How does a binder cover a patch of mostly greasy side chains while also satisfying the backbone groups and charges scattered among them? That is the problem posed by this site of helices, strands and loops on a restriction endonuclease domain-containing protein from Micromonosporaceae. The binder is a nanobody, and residues are numbered sequentially along each chain. The structures and binding effects described here may be plausible, but all are computed and none is measured.

Target sequence: MTKMQLYAAARIEWYLLVEPDATDPTRITMWLFRLHGDHYVEHATAGPGQALVSAEPFSIDIATESLILKR

Starting nanobody, the first running best: QVQLQESGGGLVAAGGSLRLSCAASGNISSYPLIGWYRQAPGKERELVASIIGGHGILYADSVKGRFTISRDNAKNTVYLAMASLKPEDTAVYYCAAVKRDSGHIIRFNADSIDYWGQGTQVTVSS

## Positions 58 and 112

What follows from L to T at position 58 in CDR2, together with S to G at position 112 in CDR3? Predicted affinity is lower. Binder L58 rests against target F58, I60 and I62, whereas S112 only grazes target I12. The mutant cannot be placed reliably. A smaller, polar residue probably suits that oily cluster poorly, but the two substitutions are not separated.

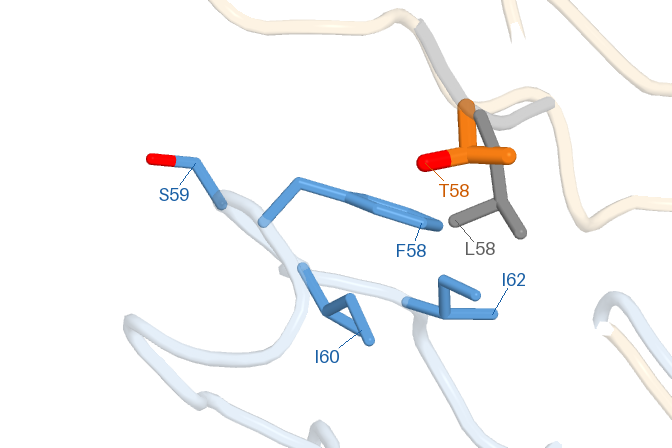
L to T at position 58, overlaid on the earlier pose near target F58, I60 and I62, with the old side chain gray, the new one orange and target residues blue. Here and below, any dashes link polar atoms that lie close in one sampled model; the text counts only contacts that most of the models share.

## Positions 103 and 105

How does CDR3 take G to S at position 103 with I to V at position 105? Computed binding is about the same. The serine leans on target K3, which glycine hardly reached. The shorter valine gives up K3 but keeps target Y7 and Y15, so the contacts largely even out.

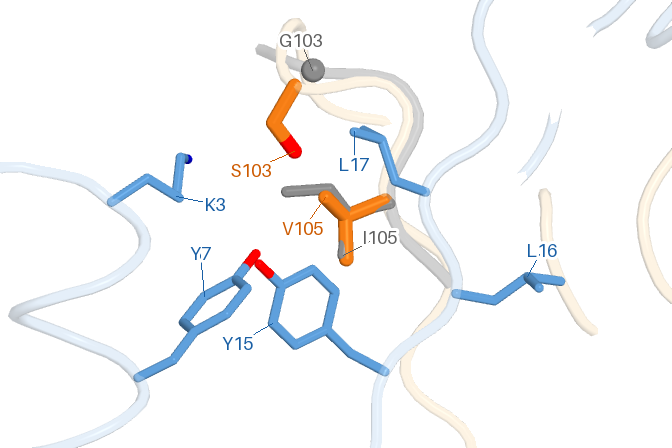
I to V at position 105 and G to S at position 103, with target K3, Y7 and Y15.

## Position 58

What does L to V at position 58 do alone? The mutant comes out behind in the prediction, with no dependable pose. Valine is still hydrophobic, so the leucine's reach and shape seem to matter against target F58, I60 and I62.

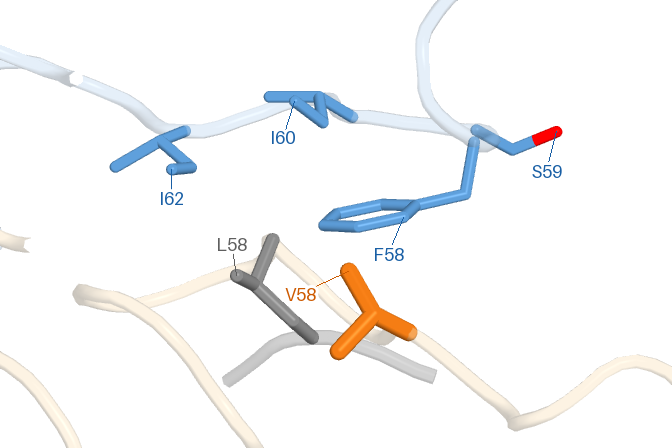
L to V at position 58, with target F58, I60 and I62.

## Positions 56 and 106

What about G to H at position 56 plus I to L at position 106? The predicted effect is negative. Binder G56 makes a backbone hydrogen bond with target S66, while I106 pairs with the backbone of target L16 and lies against L16 and V18. The mutant's placement is uncertain. Added bulk at 56 or altered branching at 106 could disturb these close approaches.

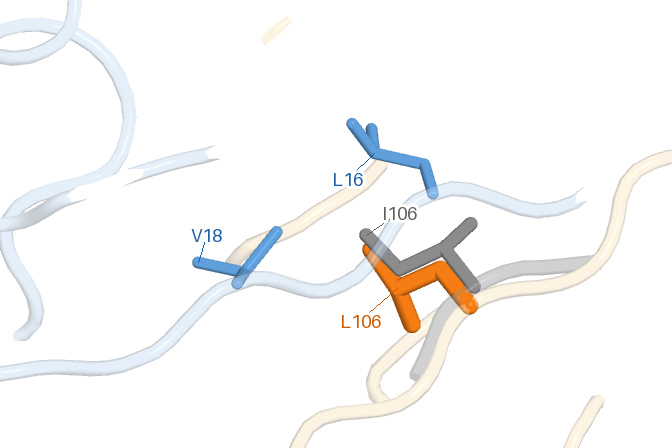
I to L at position 106, with target L16 and V18.

## Position 54

How does G to S at position 54 in CDR2 fare? Predicted affinity hardly moves. Glycine bonds backbone to backbone with target S66 and I68. Serine keeps that link to S66 and reaches both backbones with its hydroxyl, apparently a fair exchange. Elsewhere, binder I105 slips off target K3.

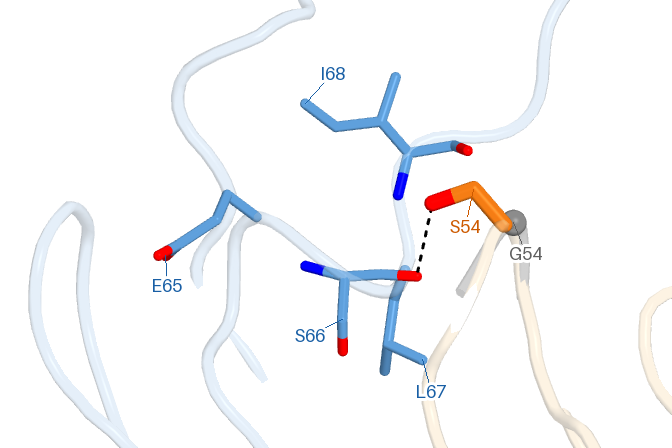
G to S at position 54, with target S66, L67 and I68.

## Position 57

What is the effect of I to T at position 57 in CDR2? Computed binding goes up, and this mutant becomes the running best. Isoleucine has no lasting contact with the target, and threonine merely brushes target I62. The contacts do not explain the gain.

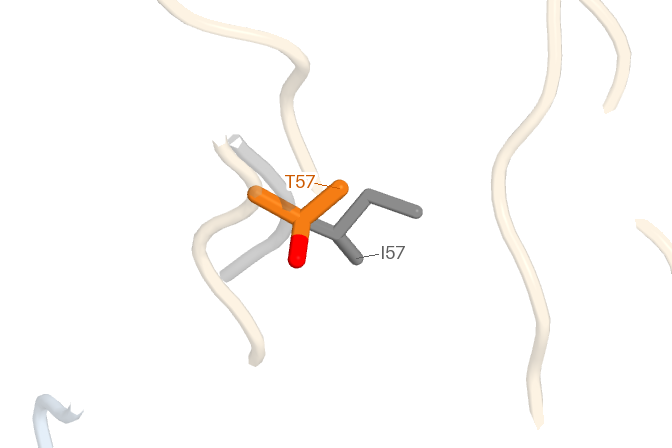
I to T at position 57, with no target residue near enough to draw.

## Positions 100 and 104

What happens in CDR3 with R to L at position 100 and H to N at position 104? Predicted affinity is far lower, and no reliable pose emerges. In the running best, R100 just skims target L69, while H104 bonds to the backbone of target V18 and covers V18 and P20. Asparagine may be too short to supply that cover, though removing the charge at 100 could also contribute.

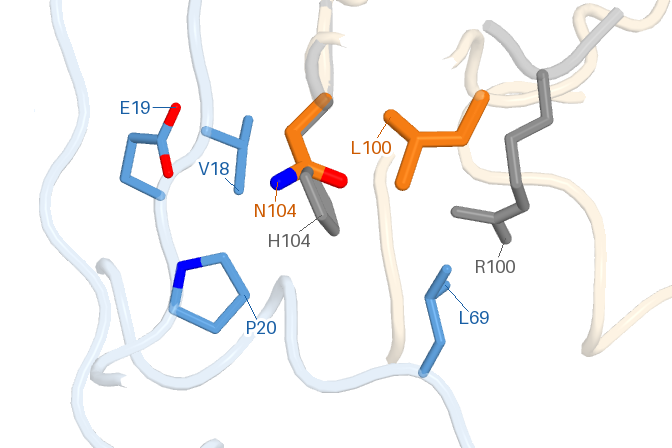
H to N at position 104 and R to L at position 100, with target V18, P20 and L69.

## Positions 55 and 101

Where do H to G at position 55 and D to N at position 101 leave the design? It comes out far behind in the prediction, without a trustworthy pose. Binder H55 touches target S66 and hydrogen-bonds to its backbone. Binder D101 forms a salt bridge with target K3 and a hydrogen bond with Y7. Glycine has no side chain to offer and asparagine no charge, so either loss could be responsible.

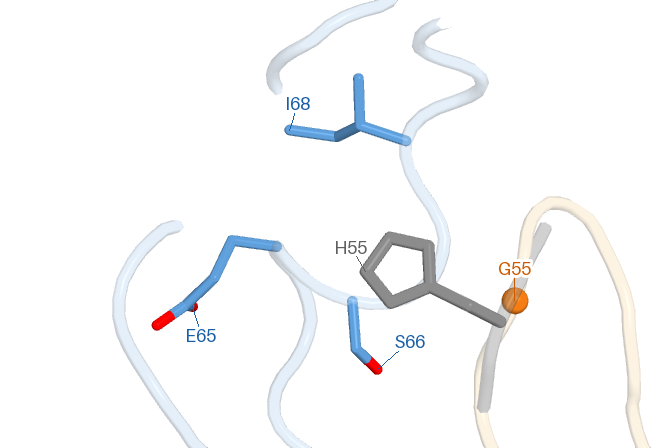
H to G at position 55, with target E65, S66 and I68.

## Position 105

What does I to V at position 105 do by itself? The predicted effect is roughly neutral. Valine again keeps target Y7 and Y15 and lets go of K3, suggesting that the aromatic rings are the partners that count.

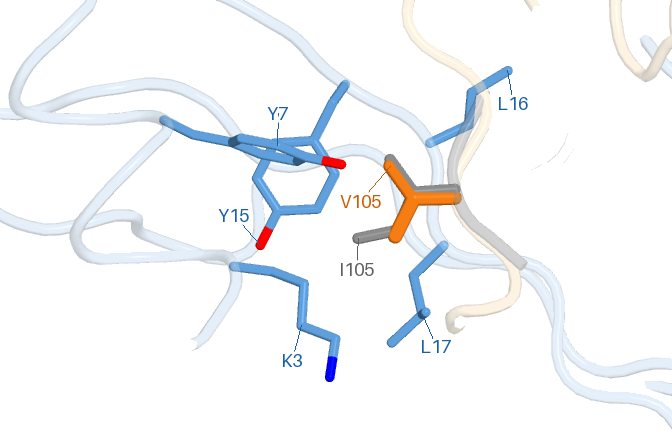
I to V at position 105, with target K3, Y7 and Y15.

## Positions 55 and 109

What comes of H to S at position 55 with N to E at position 109 in CDR3? Computed binding goes up sharply, making this the running best. Serine sheds the histidine's packing on target S66 but keeps the hydrogen bonds. Where asparagine scarcely met target E13 and W14, glutamate bonds to their backbones and lies along E13. Binder S102 loses a hydrogen bond to target K3, and I105 loses its packing there.

Backbone NH groups are good partners for a carboxylate, which may explain how glutamate fits beside an acidic residue. Still, neither substitution can be credited alone.

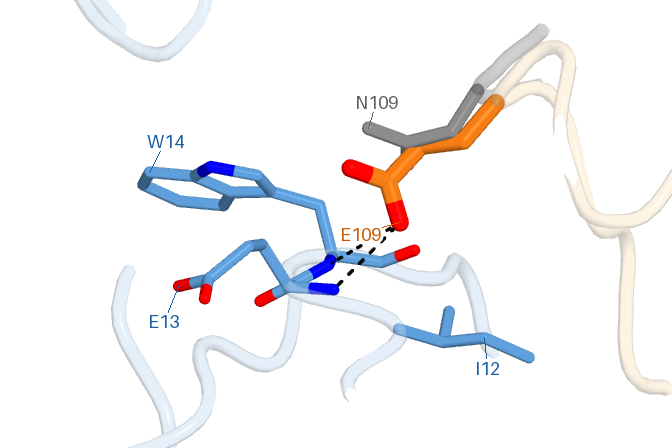
N to E at position 109, with target I12, E13 and W14.

## Position 104

How does H to Q at position 104 compare? Predicted affinity stays level. Glutamine preserves the backbone bond with target V18 and the packing on V18 and P20, so a ring appears unnecessary.

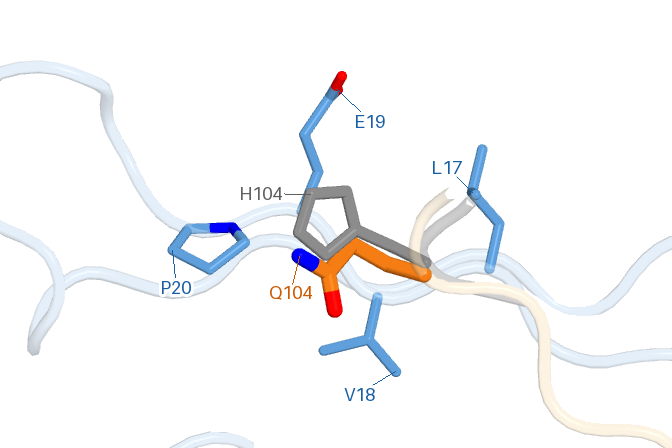
H to Q at position 104, with target V18 and P20.

## Positions 98 and 100

What do V to I at position 98 and R to K at position 100 bring to CDR3? The mutant comes out ahead in the prediction and takes over as the running best. Neither residue at 98 holds a contact with the target, and lysine drops the arginine's faint touch on target L69. Binder H104 gains a further hydrogen bond to the backbone of target V18. The pair may help indirectly by settling the loop.

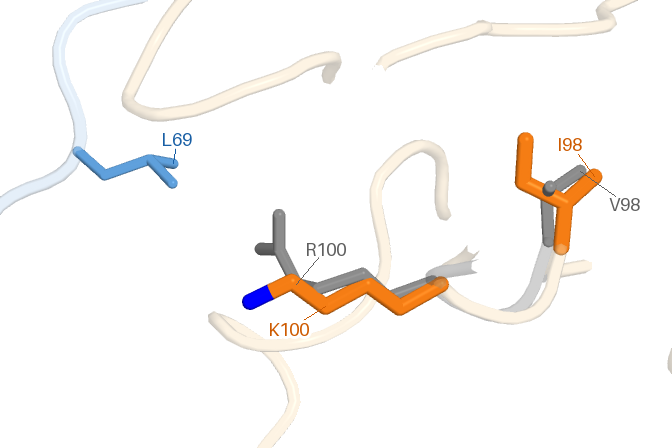
R to K at position 100 and V to I at position 98, with target L69.

## Position 58

How does L to V at position 58 fare in this background? Computed binding goes down. Valine retains target F58 and I62 but misses I60, and binder F108 loses its packing on target W14, Y15 and L32. Shortening this side chain seems to loosen the neighbouring hydrophobic contacts too.

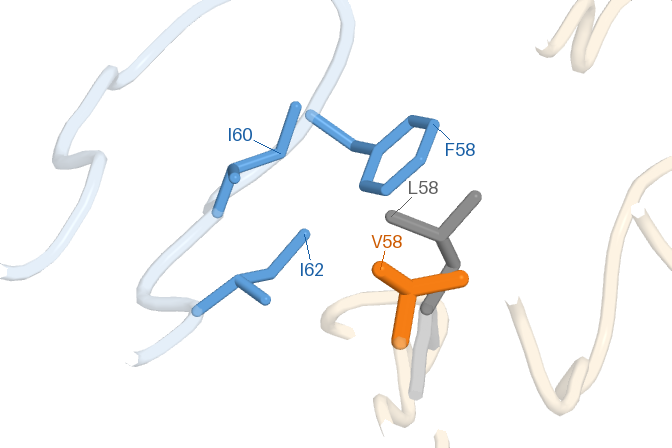
L to V at position 58, with target F58, I60 and I62.

## Position 102

What follows from S to G at position 102 in CDR3? There is little change in predicted affinity. The serine's marginal contact with target K3 disappears, while binder D101 picks up a backbone hydrogen bond to K3. The hydroxyl looks dispensable.

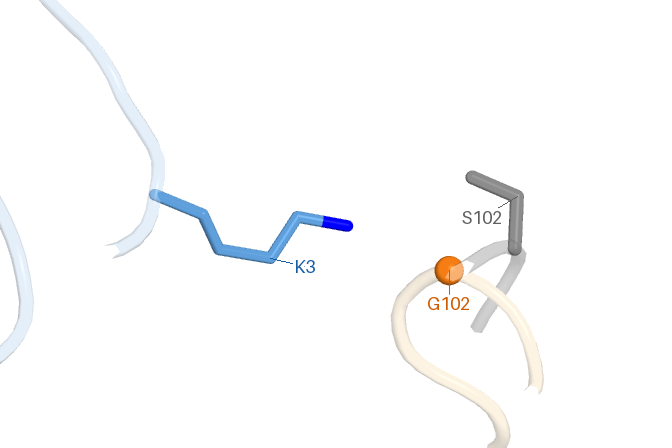
S to G at position 102, with target K3.

## Position 107

What about R to H at position 107 in CDR3? The predicted effect is negative. Arginine both lies against target Y7 and hydrogen-bonds to it. Histidine touches Y7 and I12 but lacks the bond, perhaps because it is shorter. Binder D101 also stops packing on target K3, as does binder S112 on target I12.

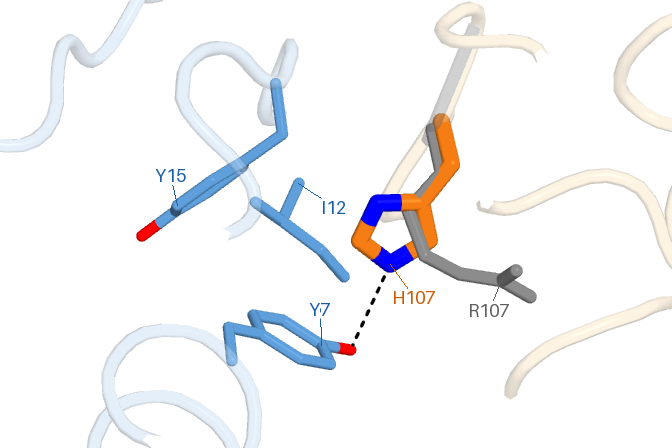
R to H at position 107, with target Y7, I12 and Y15.

## Position 104

With I98 and K100 now in the binder, what does H to Q at position 104 do? The mutant draws level in the prediction. Glutamine keeps the main-chain pairing with target V18, loses the additional hydrogen bond, and packs on V18 in place of P20. That extra bond therefore seems to count for little by itself.

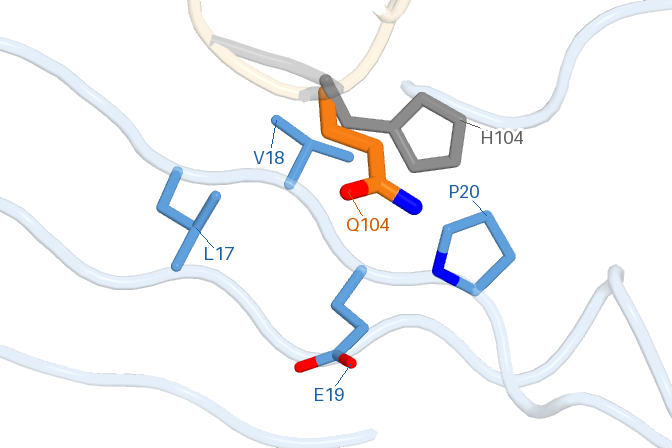
H to Q at position 104, with target V18 and P20.

## Position 55

How does CDR2 respond to S to L at position 55? Predicted affinity is lower. Leucine keeps the main-chain bond with target S66 and adds packing, but its side chain cannot hydrogen-bond to that backbone as serine does. A polar partner appears more useful here than greasy bulk.

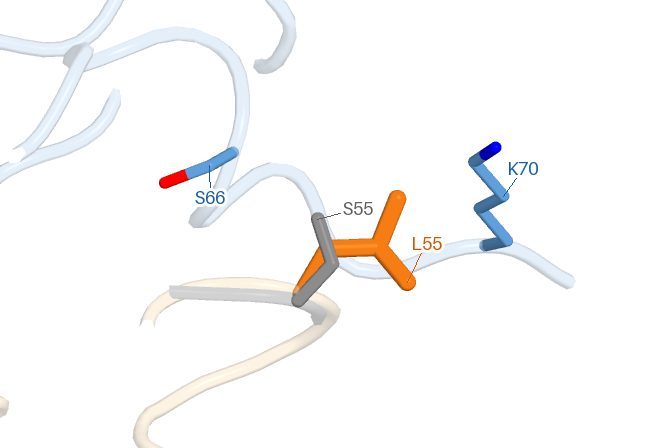
S to L at position 55, with target S66 and K70.

## Positions 58 and 105

What results from combining L to V at position 58 with I to V at position 105? Computed binding goes down steeply. Binder V58 again misses target I60, while V105 keeps target Y7 and Y15. Binder I52 gains contact with target I62, but D101 loses its salt bridge and packing with target K3, and R107 its hydrogen bond to target Y7. Trimming position 105, tolerated in an earlier background, may become costly once position 58 is shortened too.

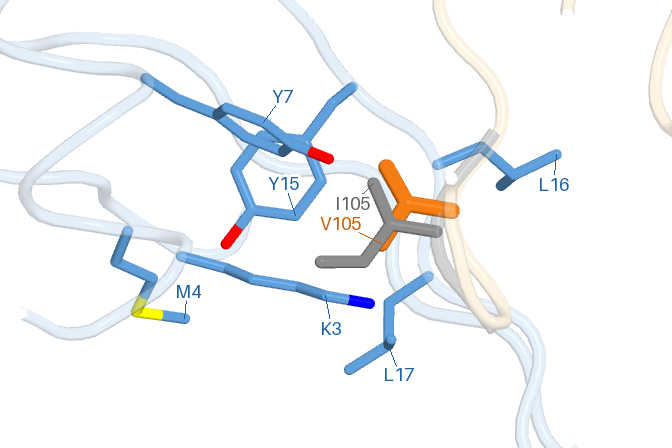
I to V at position 105, with target K3, Y7 and Y15.

## What the predictions favor

The best design overall carries H to S at position 55, I to T at position 57, V to I at position 98, R to K at position 100 and N to E at position 109. It comes out far ahead of the start in the prediction, with a confidently modelled interface.

Final sequence: QVQLQESGGGLVAAGGSLRLSCAASGNISSYPLIGWYRQAPGKERELVASIIGGSGTLYADSVKGRFTISRDNAKNTVYLAMASLKPEDTAVYYCAAIKKDSGHIIRFEADSIDYWGQGTQVTVSS

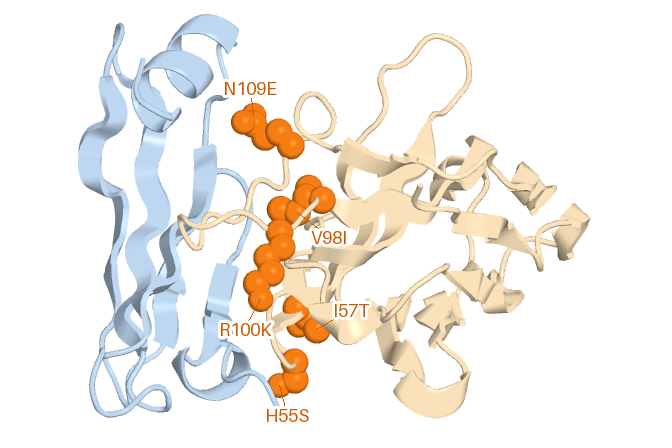
The whole final complex, with the target pale blue, the binder pale orange and side chains that differ from the start as orange spheres.

The predictions favor hydrophobic side chains that reach far enough, above all leucine at binder position 58 against target F58, I60 and I62. Binder I106 covers target L16 and V18, and F108 sits among target W14, Y15, L16, L32, P57 and F58, though neither is varied alone.

Around this core they favor hydrogen bonds to the target's backbone: a small polar residue at binder position 55 and glycine at 56 facing S66, histidine or glutamine at 104 facing V18, and glutamate at 109 facing E13 and W14. Binder R107 suits target Y7, and D101 complements target K3. Threonine at 57 and the I98 and K100 pair are favored despite little direct contact. Binder positions 54, 102, 103 and 105 tolerate the small changes tried.

The substitutions to avoid are a shorter residue at 58, especially alongside valine at 105, leucine at 55 and histidine at 107. Histidine at 56, leucine at 106, leucine at 100, asparagine at 101 or 104, and glycine at 55 or 112 also warrant caution, although each is seen only as part of a losing pair.